Substitutions in a nanobody against a nuclear transport factor 2 family protein

The target, a nuclear transport factor 2 family protein from Sphingobacteriaceae, possibly a single domain of it: MDAAVTTYIDALNYGKIKGLSAVLDQDLKFTVSQGQTILNYNKTQMIESLKAQENIVQNCKTDYTMIESNPGQAIAKVTMKYDGFSKVNFVTLSNTSKGWKITNISSSYN

The starting nanobody: QVQLVESGGGLVQPGGSLRLSCAASGFTSSLKTMAWFRQAPGKEREGVSWLKTGSGSTTYVDSVKDRFTISRHNANNTVYLQMNMLKPEDTAIYYCAASELNPKYGIILDFFYWGQGTQVTVSS

Structure prediction before any mutation:
Amino acid sequence: MDAAVTTYIDALNYGKIKGLSAVLDQDLKFTVSQGQTILNYNKTQMIESLKAQENIVQNCKTDYTMIESNPGQAIAKVTMKYDGFSKVNFVTLSNTSKGWKITNISSSYN
Amino acid sequence: QVQLVESGGGLVQPGGSLRLSCAASGFTSSLKTMAWFRQAPGKEREGVSWLKTGSGSTTYVDSVKDRFTISRHNANNTVYLQMNMLKPEDTAIYYCAASELNPKYGIILDFFYWGQGTQVTVSS
Repeated sequence: MDAAVTTYIDALNYGKIKGLSAVLDQDLKFTVSQGQTILNYNKTQMIESLKAQENIVQNCKTDYTMIESNPGQAIAKVTMKYDGFSKVNFVTLSNTSKGWKITNISSSYN
Repeated sequence: QVQLVESGGGLVQPGGSLRLSCAASGFTSSLKTMAWFRQAPGKEREGVSWLKTGSGSTTYVDSVKDRFTISRHNANNTVYLQMNMLKPEDTAIYYCAASELNPKYGIILDFFYWGQGTQVTVSS
């Protein structure tokens, strides 16, 4: 499950999208909130957006912590720290018959 | 789905002008920000200018202020970048981008929709 989170972080931070689709569930829900606005994107939309930014390095420092972990489910808090603000991503993983998959990402500013 | 198509790039001499166009099609009523980015060979992609579709508010990176103008044609949801007094340093692939968010601090990651890019080359 750490490998799936690291693959996602590499895609965000370095635009390294190789292997990203394999760690995302087919029915992934990617939610972005800003103020009172909530936007939902699917797996295809997320991958196409990141492909358009392939190999672009973000100007931030990123870390993560596992805030929930059991044999079937995990939640990672991924924090991208920019100058003067942060983006926080809650990443839900499930242990499926095809391995650990990211099933939900909830992203917001902090 | 939103699709963005850039046009208007080309070769121009220093001091010259070009006008880039970005035609947005598909489900465009939700777009809150449209922007131009550029990427020179071997360099990071950088923001150039962006426009908030509601207010019409515009923002420019310092290196292009007073030379570039972003504008929008409301009827067909087209965004333009008028580039004047072009310098060799402006040579890059120019990308149109759009977001359904008001991206804070112009973070490139918050732009979900991208065009294929149009080459601008400024050389004597």

The site combines target helix residues (L12, S49, A52, Q53), strand residues (F30, V32, Q34, L39, Y41, M80, Y82, F85, K87, Y109) and a loop at I56 to Q58. The nanobody meets it mainly through CDR3, with help from K32 in CDR1 and framework residues E44, R45 and W114. Numbering is sequential along each chain, with no antibody scheme applied.

All structures and outcomes here are computed predictions, plausible but untested by experiment. Each step modifies the incumbent, the best design so far, and is judged against it. Substitutions are always the binder's, and lie in CDR3 unless noted.

1. I107V, I108M and F112Y together outperform the starting design in silico. The smaller V107 still rests against target Y82 and F85, and Y112 keeps the contacts of F112 with target F30, Y41 and S49. M108 stays against target I56, while a backbone hydrogen bond to target Q53 replaces the earlier packing there. That bond may help, but no one substitution can take the credit. All three carry forward.

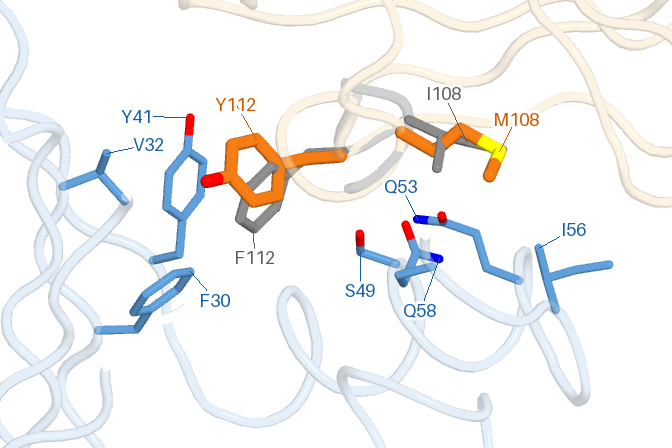
F112Y and I108M near target F30, Y41, Q53 and I56, with old side chains gray, new ones orange and target residues blue. In every panel, a dashed line is a polar contact in that particular model; the text counts only contacts that most of the models share.

2. K104G with F111Q is predicted to be severely damaging, and the incumbent stays. K104 lies against target F85 and Y109, and the F111 backbone now hydrogen-bonds to target S49. The variant cannot be placed reliably on the target. Glycine removes the lysine's long aliphatic stem and may also loosen the loop.

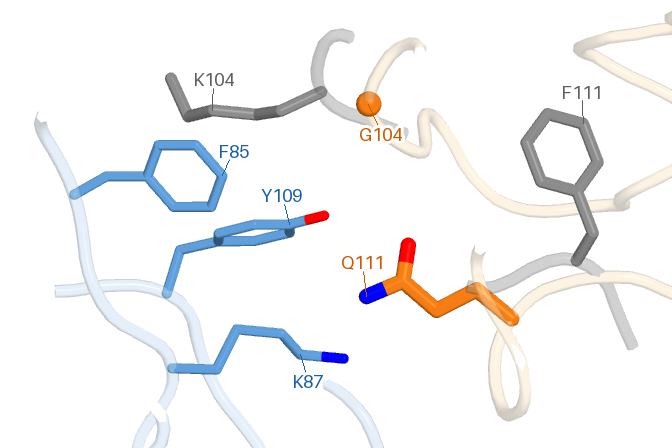
F111Q and K104G, laid onto the incumbent's pose, near target F85, K87 and Y109.

3. F111I and Y112R rank far lower, leaving the binding mode uncertain. Both aromatic rings are lost, and a positive charge arrives where Y112 meets target F30, Y41 and S49. That largely aromatic patch plausibly prefers a ring.

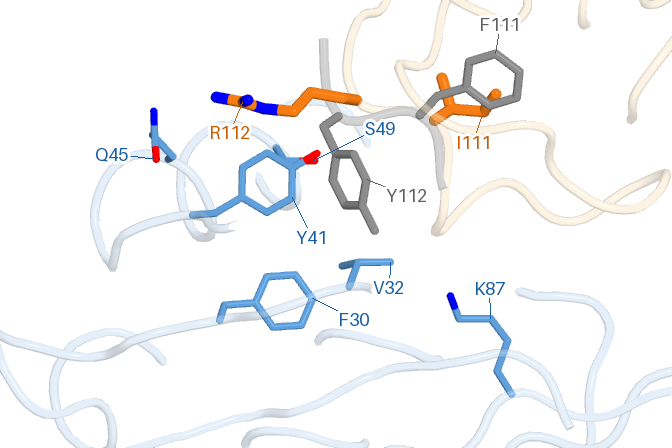
Y112R and F111I near target F30, Y41 and S49.

4. L101F, K104R and Y113V underperform badly in silico, with no dependable docking. L101 fits against target V32, Q34 and L39, where phenylalanine may be too bulky. Arginine keeps the charge at 104 but changes the shape offered to target F85 and Y109, and valine removes a ring that only grazes target Y41. Any of these could be responsible.

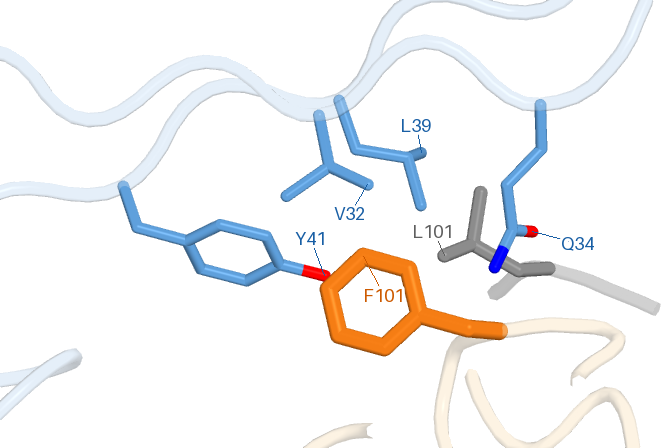
L101F near target V32, Q34 and L39.

5. V107I with Y113Q ranks far below the incumbent, and its placement is unresolved. Isoleucine at 107 sat against target Y82 and F85 in the starting design, so it can fit there, and Y113 has only a marginal contact to lose. The contacts do not explain so large a drop.

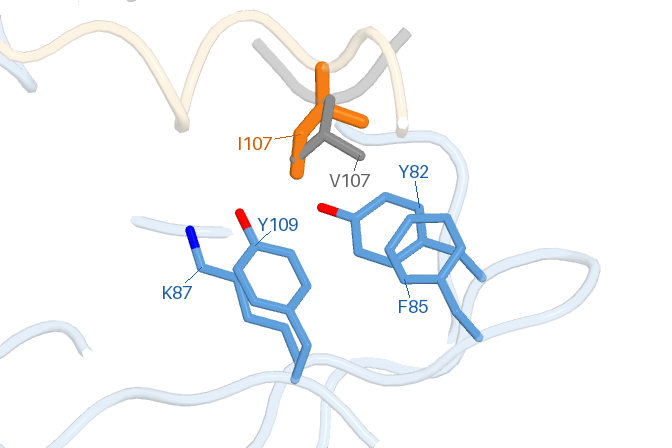
V107I near target Y82 and F85.

6. N102M and Y105I are predicted to be advantageous, and the variant becomes the incumbent. Position 102 hydrogen-bonds to target Q34 through its backbone, which methionine does as asparagine did. Y105, initially against target F85, has no persistent contact by this point, and neither does I105. The gain has no visible source at the interface.

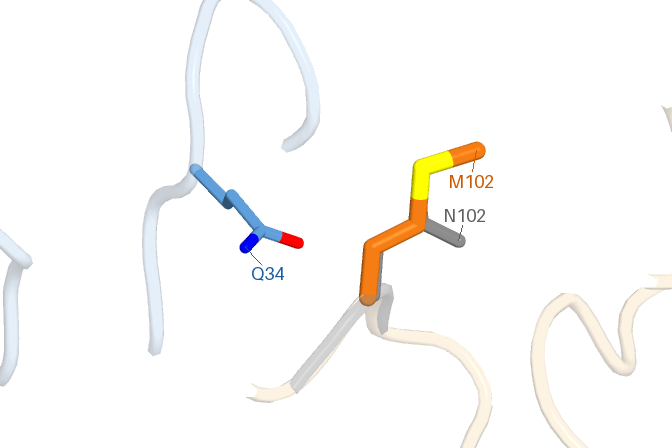
N102M beside target Q34.

7. E100W, L101N and V107I are predicted to be very damaging, and no credible complex emerges. E100 lies along target L39 and Y41 and hydrogen-bonds to the latter, an arrangement tryptophan is unlikely to reproduce. Asparagine puts a polar group against target V32 and L39, while 107 again grows beside target Y82 and F85.

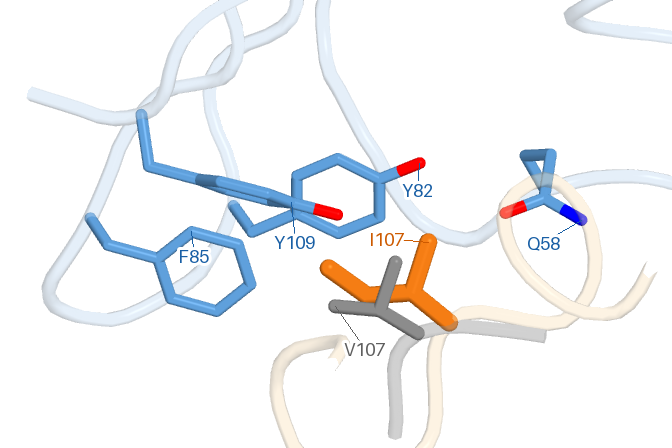
V107I near target Q58, Y82 and F85.

8. M102N, M108A and Y112F rank far lower, although the nanobody still docks. N102 keeps the backbone bond to target Q34. A108 loses the backbone bond to target Q53 and only brushes that residue and target Q58. F112 retains the tyrosine's contacts, adds target Q45 and M46, and forms a backbone bond to target S49, while the backbones of binder L109 and F111 pick up target Q53. These extra contacts do not rescue the design.

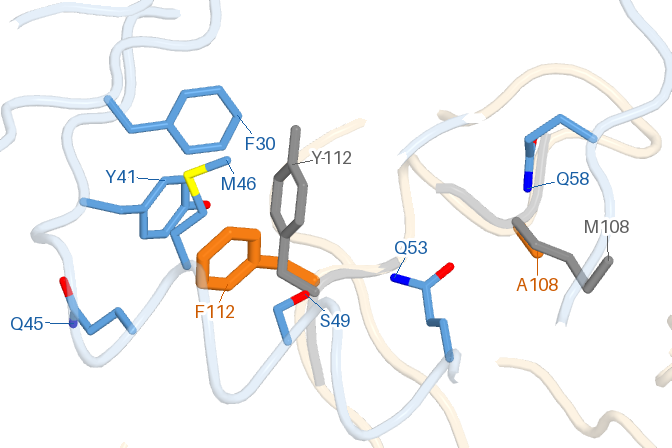
Y112F and M108A near target F30, Y41, S49 and Q53.

9. E100Y, P103V and Y113F underperform by a wide margin in silico. Y100 still touches target L39 but loses both the packing and the hydrogen bond with target Y41, the likeliest cost. V103 gives up a faint contact with target Y109, and F113 is as peripheral as the tyrosine. Gains elsewhere, including binder R45 against target A52 and M108 against target Q53, do not compensate.

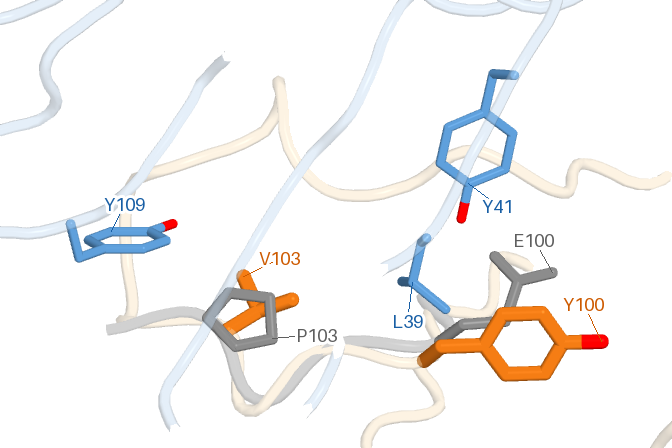
E100Y and P103V near target L39, Y41 and Y109.

10. K104E, V107Y and F111L are predicted to be heavily damaging, with no settled orientation on the target. Glutamate reverses the charge beside target F85 and Y109, and tyrosine may crowd the place valine occupies against target Y82 and F85. F111 now only skims target S49 and Q53, so any cost of replacing it may be indirect.

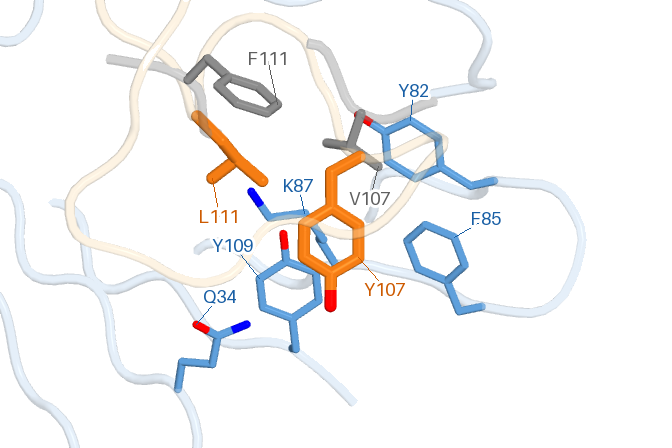
V107Y and F111L, laid onto the incumbent's pose, near target Y82, F85 and K87.

11. M102N, M108S and Y112F rank lower than the incumbent. Positions 102 and 112 keep their contacts, and the F111 backbone gains a bond to target Q53. S108 preserves its own backbone bond to target Q53 and adds side-chain hydrogen bonds to target Q53 and Q58. This variant differs from that of step 8 only at 108 and loses less ground, so serine does better than alanine here, probably because its hydroxyl suits the two glutamines.

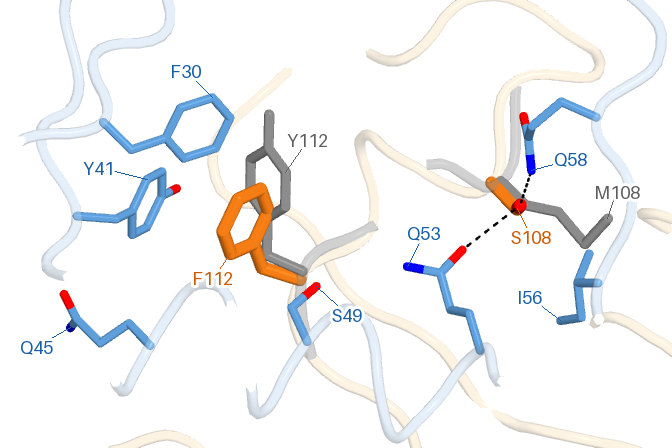
Y112F and M108S near target Y41, Q53 and Q58.

12. E100D, M102D and Y112F underperform in silico. The shorter D100 keeps the hydrogen bond to target Y41 and the contact with target L39, but no longer lies against Y41. D102 and F112 preserve their predecessors' contacts, the K104 backbone gains a bond to target Y109, and M108 reaches target Q58. The lost packing may matter, as may the added charge or the missing hydroxyl at 112, a loss shared with steps 8 and 11.

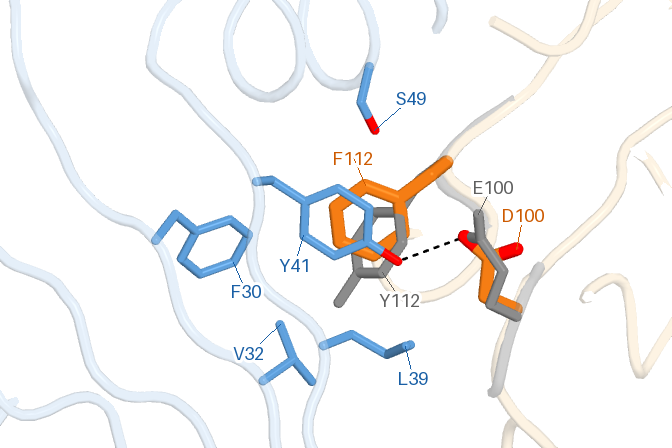
Y112F and E100D near target F30, L39 and Y41.

13. M108L, L109W and Y113M fall far down the ranking and yield no trustworthy pose. Binder L109 nestles against target L12 and Q58, where tryptophan probably needs too much room. Branching at 108 could also disturb the backbone bond to target Q53, and the ring at 113 is gone.

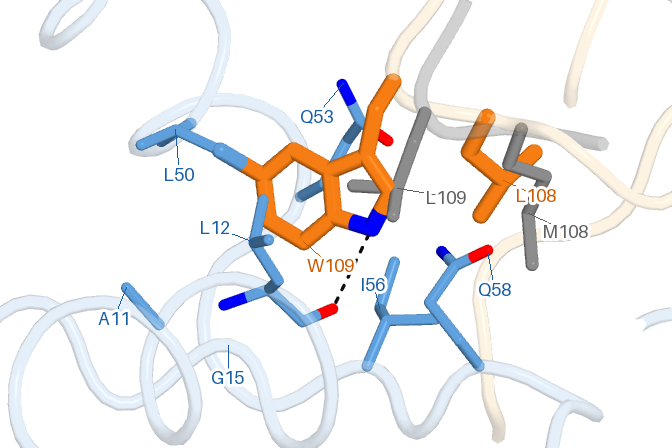
L109W and M108L near target L12, Q53 and Q58.

14. L101M, D110T and Y112I are predicted to be strongly damaging, and the docking becomes unreliable. D110 forms a salt bridge with target K87 and a hydrogen bond to target Y109, and neutral threonine cannot supply the charge pair. The other two substitutions reshape the packing at target V32 and L39 and at target F30 and Y41, so the blame may be shared.

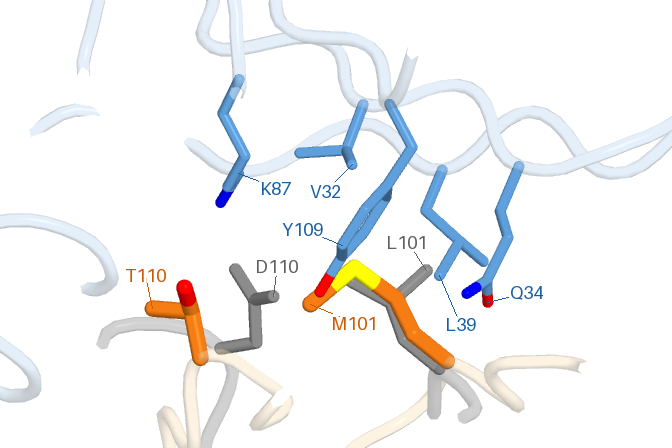
L101M and D110T, laid onto the incumbent's pose, near target V32, L39, K87 and Y109.

15. M34V in CDR1, with M102N and P103V, ranks higher and becomes the incumbent. Binder position 34 makes no lasting target contact before or after, N102 keeps the backbone bond to target Q34, and V103 drops the proline's slight touch on target Y109. M108 gains packing against target Q53, while D110 stops packing against target Y109 but keeps its polar bonds. A subtle adjustment of the loop is one possible explanation. M102N and P103V both appeared in losing variants, which shows how little a combined result says about each part.

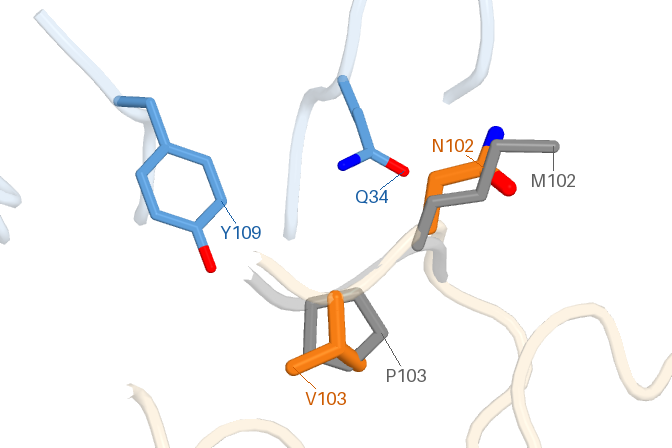
M102N and P103V near target Q34 and Y109.

16. K104E, V107I and M108A greatly underperform in silico, and the complex is poorly defined. The charge beside target F85 and Y109 is reversed, 107 is enlarged against target Y82 and F85, and alanine removes most of the side chain lying across target Q53 and I56. Their separate costs are unknown.

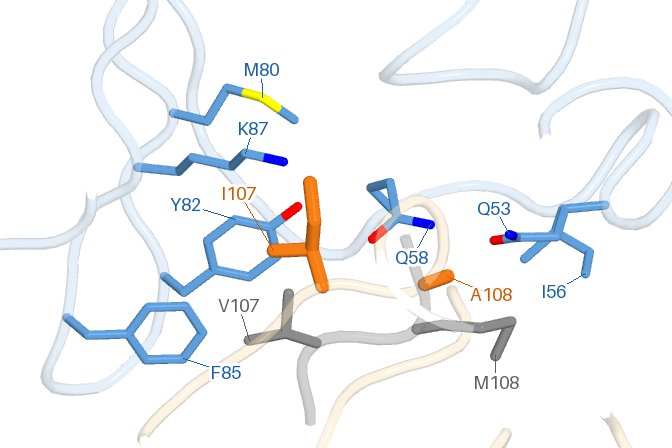
V107I and M108A near target Q53, I56, Y82 and F85.

17. E100D, D110P and Y112G rank far lower, without a convincing placement. D100 allowed docking in step 12, so suspicion falls on the other two. Proline removes the partner of target K87 and constrains the backbone, while glycine leaves no side chain to cover target F30 and Y41.

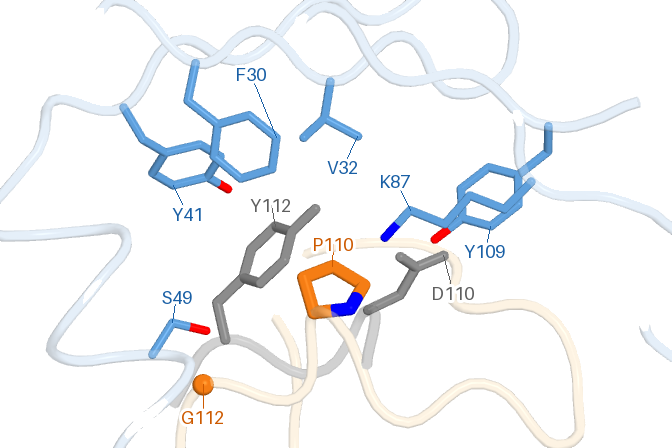
Y112G and D110P near target F30, Y41 and K87.

18. E100L, F111L and Y113S are predicted to be deeply damaging, with the pose again in doubt. Leucine at 100 cannot hydrogen-bond to target Y41 through its side chain. The rings at 111 and 113 hardly reach the target, but may support the shape of CDR3.

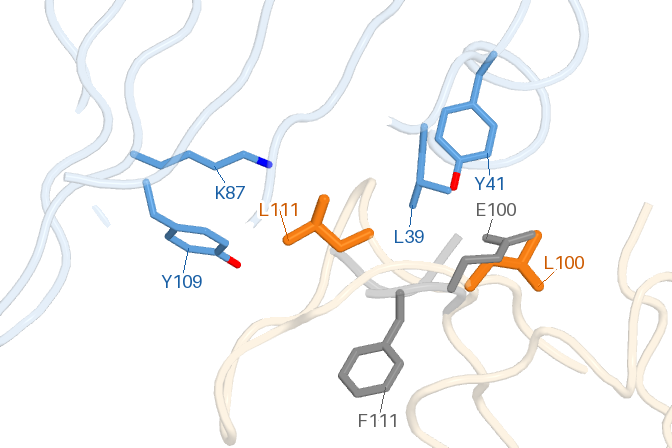
E100L and F111L, laid onto the incumbent's pose, near target L39, Y41 and K87.

The best design overall comes from step 15 and carries M34V, P103V, Y105I, I107V, I108M and F112Y. It ranks far higher than the start, and its predicted interface is confident.

Its sequence: QVQLVESGGGLVQPGGSLRLSCAASGFTSSLKTVAWFRQAPGKEREGVSWLKTGSGSTTYVDSVKDRFTISRHNANNTVYLQMNMLKPEDTAIYYCAASELNVKIGVMLDFYYWGQGTQVTVSS

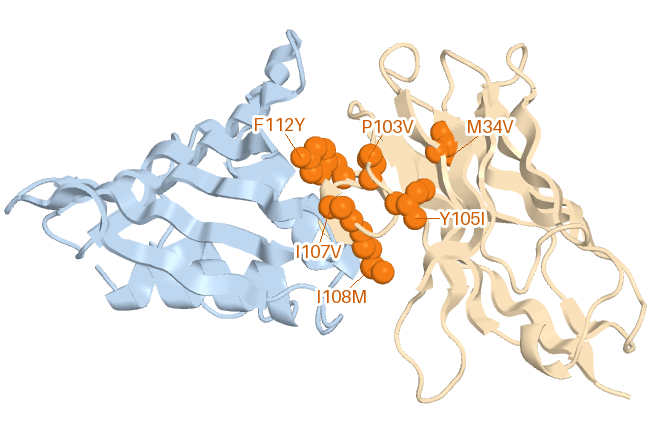
The final complex, with the target pale blue, the binder pale orange and side chains that differ from the start as orange spheres.

The predictions favor a CDR3 that offers closely sized nonpolar side chains, with a few polar anchors. That means leucine at 101 for target V32 and L39, valine at 107 for target Y82 and F85, methionine at 108 for target Q53 and I56, and leucine at 109 for target L12, Q58 and M80. Position 112 favors a ring, tyrosine in the best designs, against target F30, Y41 and S49. The anchors are E100 to target Y41, D110 to target K87 and Y109, and backbone bonds from 102 to target Q34 and from 108 to target Q53. K104 covers target F85 and Y109, and framework R45 and W114 rest against target I56 and target A52 and Q53, respectively.

Changes at 34, 102, 103 and 105 can be tolerated. The predictions argue against extra bulk at 100, 101, 107 or 109, truncation at 108, loss of the ring at 112, and replacement of K104 or D110. F111 and Y113 also seem worth keeping despite their slight contacts, since every variant altering either ranks far lower. Because substitutions always came in groups, these position-by-position preferences remain inferences.